Researcher: The target is a bacterial HTH gntR-type domain-containing protein.

Target sequence: MKFDETKPIYLQIKEEIENAIISGALKEDEVIPSIRVLAQQYKLNPQTVSNAVSELLNEGYLYKKRGIGMFVQSGSKQKLKKRRSEEFRQKDLKKVILKSRSLGIERDDLIEIIDSLYLKEY

Starting minibinder: SPEEEEEVRKIYELGMRLLEDVKLGLISPMVVDLHMLAVHQRWGGNEKAMEVLREIARRLEEIERQ

The two are predicted to dock like this:
Amino acid sequence: MKFDETKPIYLQIKEEIENAIISGALKEDEVIPSIRVLAQQYKLNPQTVSNAVSELLNEGYLYKKRGIGMFVQSGSKQKLKKRRSEEFRQKDLKKVILKSRSLGIERDDLIEIIDSLYLKEY
Amino acid sequence: SPEEEEEVRKIYELGMRLLEDVKLGLISPMVVDLHMLAVHQRWGGNEKAMEVLREIARRLEEIERQ
């Protein structure tokens, strides 16, 4: 298990659960692994995992069935994709493009890179 | 059953797509682990599903050995 030491561990766990929802690894309306299972698997303090899960519950991406477990909320995959796409555009992509300009990378060179990567079939 | 075989096939196919994304650096190995944990929790009594999980785990180990 390798975590980025520049970020709180609970945020990294939260992001990985979000990534799993977006990818379909955790399916909507299906139960997710329990806090205990996740903490044991990654040798984490259960409170750290609980903090990550609690934020997802509060934000409406998970729901709890008492005595059964926690489930991915219906619609979460699309909501997360939309949120992550918007955050990426406004924060990361904009910043990278402005940095490219400051380094003297021409618009046409950026467009060629975009075209090359988008033309690949994956 | 045919329905069970179809679901096991979907488990395998998603696992292979996730492994490719890990190889490309697009997602972390943890997403593959979460897939396997969720499958184990739901399908732990199904031997065909467990065989698929063991194959996914083997391939993930190969990727991480790189």

Modeller: All structures and outcomes here are computed predictions, and real binding may differ.

Researcher: What do M30L and L37A, in the binder's second helix, do in the first trial?

Modeller: Predicted affinity falls sharply. Leu30 keeps Met30's packing against the target's Met1, Glu16 and Tyr42 but loses Ile13. Ala37 retains target Pro33 without reaching Val37 and Gln41 as leucine does. Either substitution could be responsible.

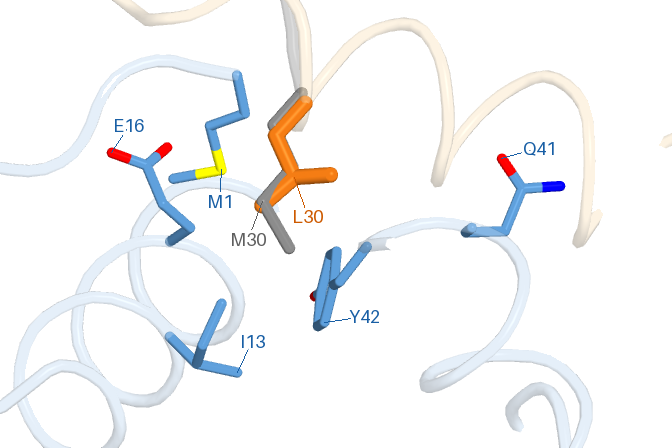
M30L beside target Met1, Ile13, Glu16 and Tyr42, with the old side chain gray, the new orange and the target blue. In every panel, a dashed line is a polar contact in that particular model; the discussion ignores those that don't recur across predictions.

Researcher: And L14V with L18Y, in the first helix?

Modeller: The design ranks far worse. Both original leucines only graze the target around Ser23 and Ala25. The variant has no reliable placement, so contacts cannot explain the drop.

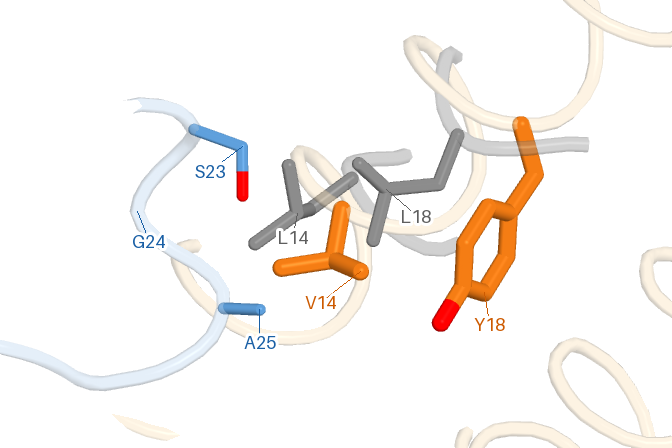
L14V and L18Y, overlaid on the earlier pose, near target Ser23, Gly24 and Ala25.

Researcher: What about L34E and R42K in the second helix?

Modeller: Predicted affinity falls steeply, and the pose is uncertain. In the starting design, Leu34 rests on target Ala20 and Arg42 forms a salt bridge with target Glu30. Lysine keeps the positive charge, whereas glutamate may be costly against a nonpolar surface.

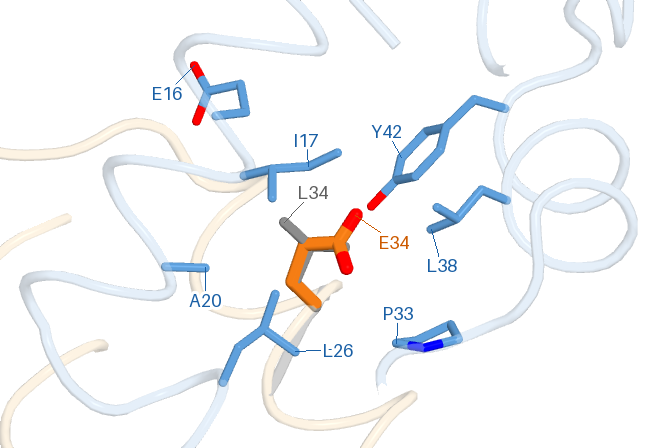
L34E, overlaid on the earlier pose, among target Ile17, Ala20, Leu26 and Leu38.

Researcher: How do V31A, D33Y and H35Y fare along that helix?

Modeller: They rank worse. Shrinking Val31 gives up packing on target Asn19 and Ala20. Tyr33 trades aspartate's hydrogen bond and packing with target Tyr42 for contact with Gln41. Tyr35, like histidine, lies against target Ala25, which binder Leu18 now joins. The losses apparently outweigh the gains.

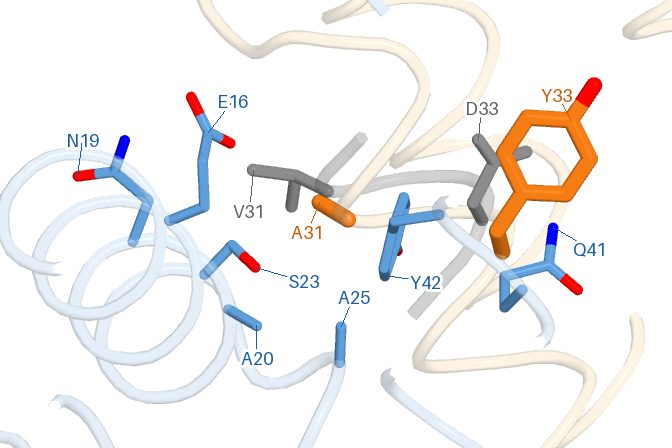
V31A and D33Y with target Asn19, Ala20, Gln41 and Tyr42.

Researcher: Suppose the same helix takes L34S, A38S and Q41E.

Modeller: Predicted affinity drops far, leaving no trustworthy pose. The original Ala38 and Gln41 only brush the target around Pro33. Replacing Leu34 with small, polar serine may sacrifice nonpolar packing, though this trial cannot isolate that.

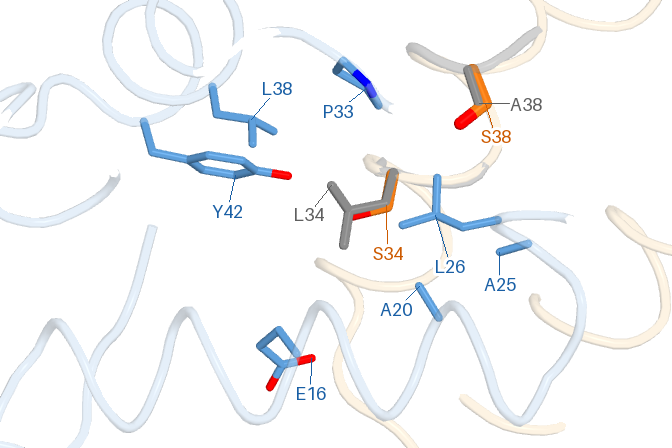
L34S and A38S, overlaid on the earlier pose, near target Ala20, Leu26 and Pro33.

Researcher: What if L24V, in the first helix, accompanies L34D and L37K?

Modeller: That ranks much worse, with no dependable placement. The three leucines cover target Tyr122, Ala20 and the patch around Pro33, respectively. Burying charges in place of two of them is plausibly unfavorable.

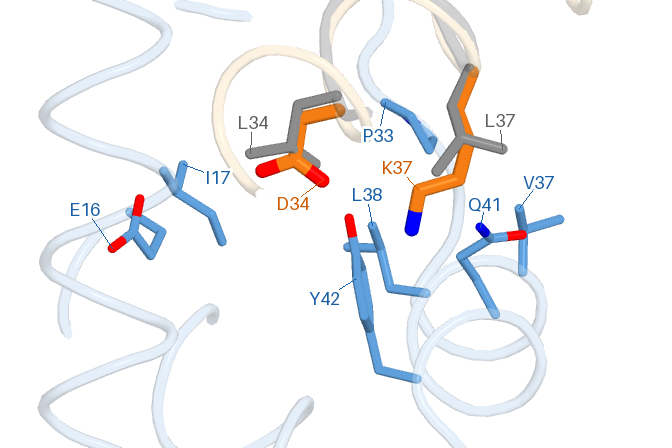
L34D and L37K, overlaid on the earlier pose, near target Ile17, Pro33, Val37 and Leu38.

Researcher: And A38I with R42L?

Modeller: Predicted affinity falls heavily, and the binding arrangement is unresolved. Leucine cannot reproduce arginine's salt bridge to target Glu30, and isoleucine might crowd the space beside target Leu26 and Pro33.

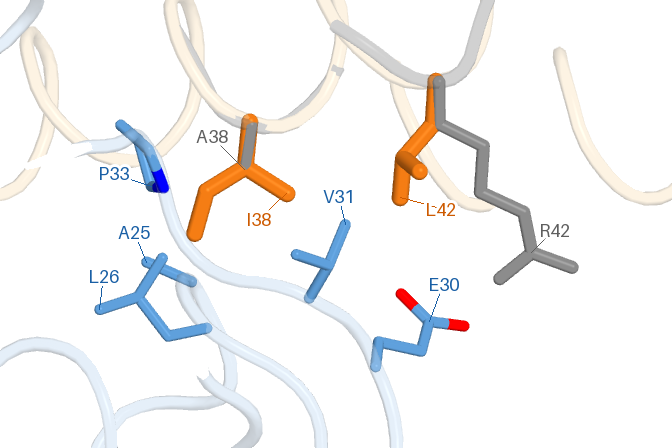
A38I and R42L, overlaid on the earlier pose, near target Leu26, Glu30 and Pro33.

Researcher: How about L14I, H35Y and R42Y?

Modeller: These rank far worse, without a credible pose. Positions 14 and 35 originally sit near target Ala25, but their new contacts are unknown. Losing the positive charge opposite target Glu30 is one possible cause.

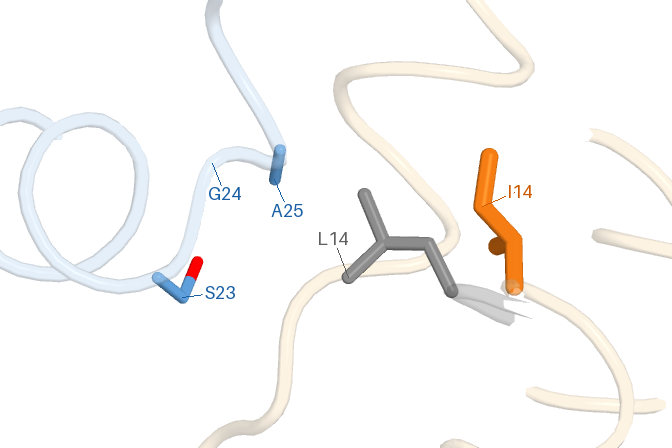
L14I, overlaid on the earlier pose, beside target Ser23, Gly24 and Ala25.

Researcher: What happens with L24M, L34V and R42V?

Modeller: There is a large fall in predicted affinity, and placement is unreliable. Methionine and valine preserve the nonpolar character facing target Tyr122 and Ala20, but Val34 has less reach and Val42 has no charge for Glu30. Either loss might matter.

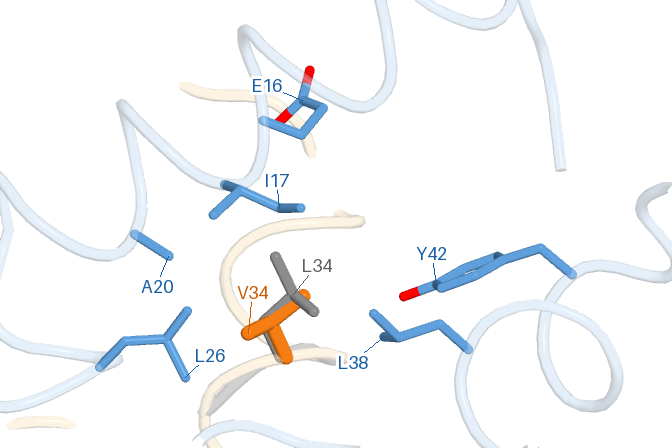
L34V, overlaid on the earlier pose, among target Ile17, Ala20, Leu26 and Leu38.

Researcher: What of L14K with L18F?

Modeller: The pair ranks far worse, so the starting sequence remains the best design so far. Lysine and a bulky ring replace leucines that skim target Ser23 and Ala25. With no convincing pose, the cause stays open.

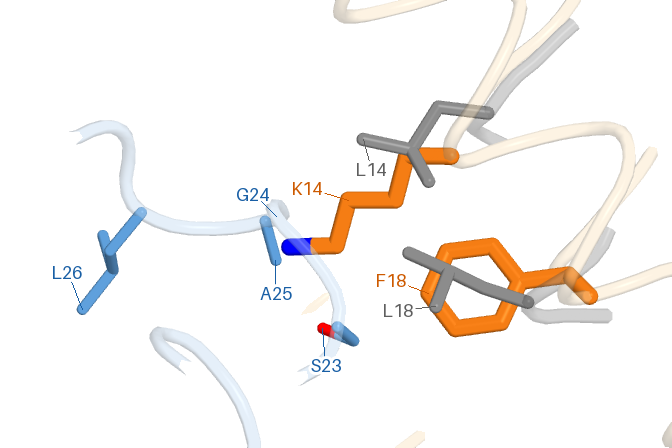
L14K and L18F, overlaid on the earlier pose, near target Ser23, Gly24 and Ala25.

Researcher: And L14K with R17E, also in the first helix, and D33A?

Modeller: Predicted affinity rises, making this the best design so far. Lys14 hydrogen-bonds to the backbone of target Ser23 and packs against Gly24, while binder Leu18 settles onto Ala25. Ala33 loses the hydrogen bond to target Tyr42 but still touches it. Position 17 makes no lasting contact either way. Lysine's long, polar-tipped chain may help, though the three substitutions share the credit and all carry forward.

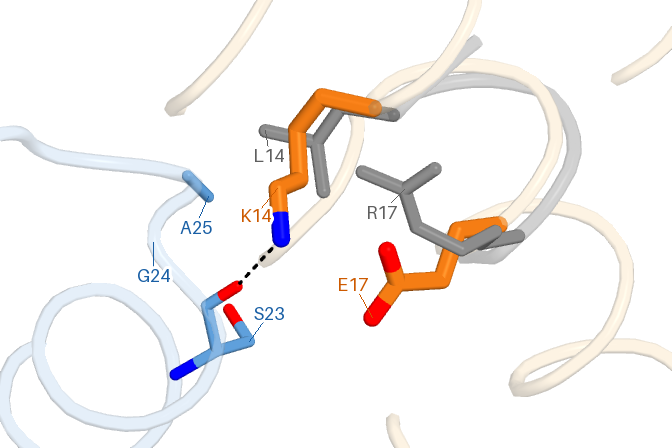
L14K and R17E with target Ser23, Gly24 and Ala25.

Researcher: On that design, what do E7N, in the first helix, and R42K do?

Modeller: Predicted affinity is essentially unchanged, and neither is kept. Asn7 loses a glancing contact with target Lys27. Lys42 preserves the salt bridge to Glu30, suggesting that either positive residue serves, and that L34E is the likelier problem in the earlier pairing.

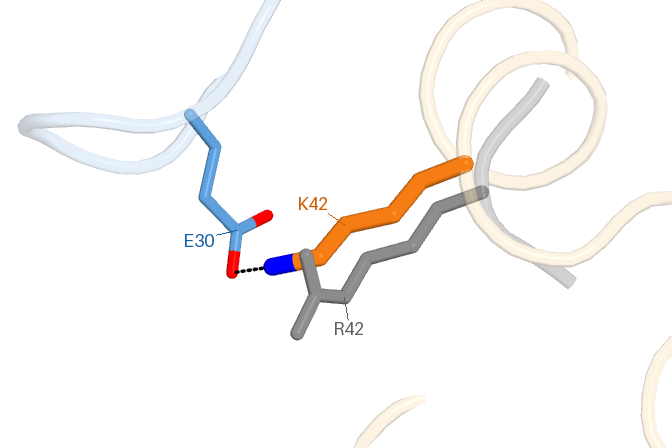
R42K opposite target Glu30.

Researcher: What about M30K and A38G?

Modeller: The design ranks far worse. Lys30 picks up target Phe3 but loses Ile13 and Met30's backbone hydrogen bond with Tyr42. Binder Ala33 also loses Tyr42, and Gly38 only skims target Pro33. A charge may suit this largely nonpolar site poorly, and glycine can destabilize a helix.

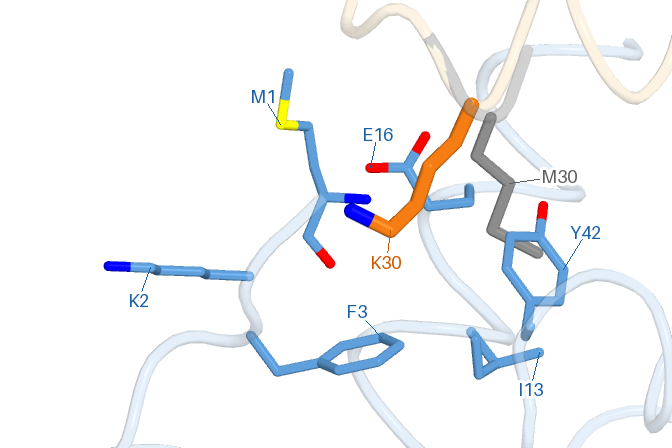
M30K among target Met1, Phe3, Ile13, Glu16 and Tyr42.

Researcher: How does L34I fare with H35Y?

Modeller: It ranks better, and both substitutions enter the best design so far. Ile34 keeps leucine's contacts with target Ala20 and Leu26 and adds Tyr42. Tyr35 stays on target Ala25, and binder Ala38 now rests against Pro33. Isoleucine's branching may fit more snugly, but its effect is not separated from tyrosine's.

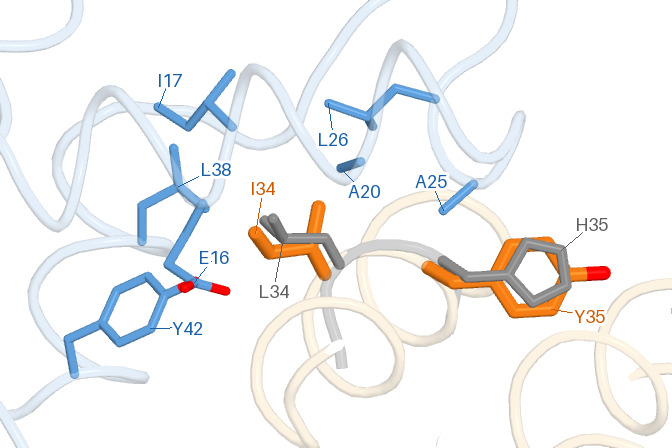
L34I and H35Y with target Ala20, Ala25, Leu26 and Tyr42.

Researcher: Then M30Y with L37A?

Modeller: Predicted affinity rises, and both are kept. Tyr30 holds target Met1, Glu16 and Tyr42, exchanges Phe3 for Leu44, and hydrogen-bonds to the backbone of Leu38. Ala37 again keeps only Pro33. Binder Ile34 gains target Leu38, while Glu64, in the third helix, packs against and hydrogen-bonds to Tyr42. L37A also appears in the first trial, so tyrosine's ring and hydroxyl are the likelier benefit, although the surrounding sequence differs.

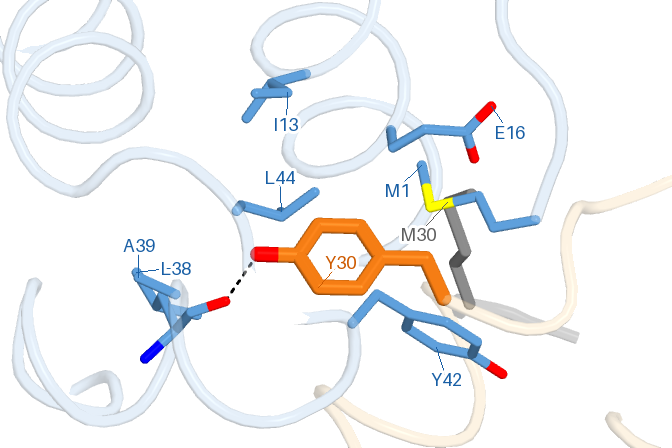
M30Y among target Met1, Glu16, Leu38, Tyr42 and Leu44.

Researcher: And L18I with P29S and A33F, the latter two early in the second helix?

Modeller: They rank worse. Ile18 stays on target Ala25, Ser29 turns proline's light touch on Tyr42 into a hydrogen bond, and Phe33 adds Val37 to alanine's Gln41 contact. Binder Ile27 gains Asn19, but Leu24 loses target Tyr122 and Glu64 loses Tyr42. Local gains seem to cost contacts elsewhere.

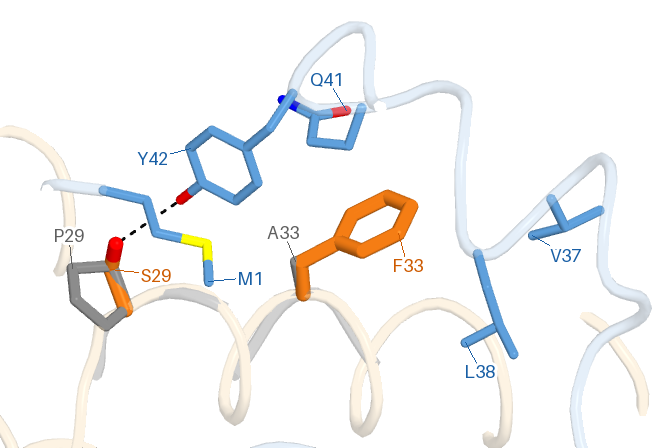
A33F and P29S with target Val37, Gln41 and Tyr42.

Researcher: Which design is best overall?

Modeller: The one carrying L14K, R17E, M30Y, D33A, L34I, H35Y and L37A. It ranks far better than the start, with a confidently predicted interface.

Final sequence: SPEEEEEVRKIYEKGMELLEDVKLGLISPYVVAIYMAAVHQRWGGNEKAMEVLREIARRLEEIERQ

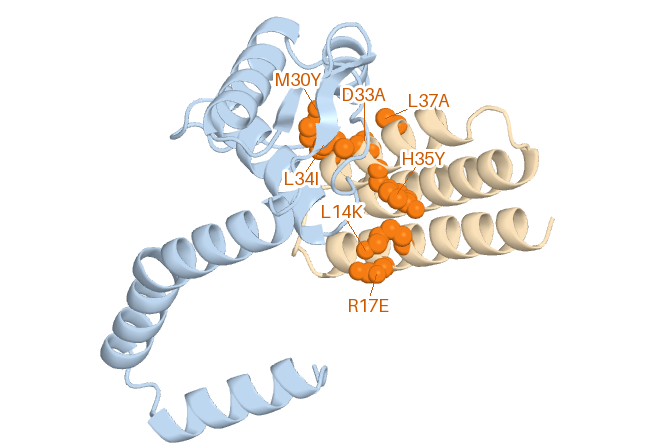
The final complex, with the target pale blue, the binder pale orange and substituted side chains as orange spheres.

Researcher: What does this target want from a binder?

Modeller: The predictions favor a mostly nonpolar second helix with well-placed polar contacts. Tyrosine at 30 combines packing with a hydrogen bond to the target's Leu38 backbone. Isoleucine at 34 fits among target Ile17, Ala20, Leu26 and Leu38, while binder Val31 and Tyr35 cover Ala20 and Ala25. Alanine suffices at 33, 37 and 38, and position 42 favors arginine or lysine opposite target Glu30. From the other helices, Lys14 reaches the target's Ser23 backbone, Leu18 meets Ala25, Leu24 meets Tyr122, and Glu64 hydrogen-bonds to Tyr42.

The predictions disfavor charged or smaller residues at 34, leucine or lysine at 30, uncharged residues at 42, rings at 18 or 33, and replacing Ala38. Each appears only alongside other substitutions, so these cautions remain inferences.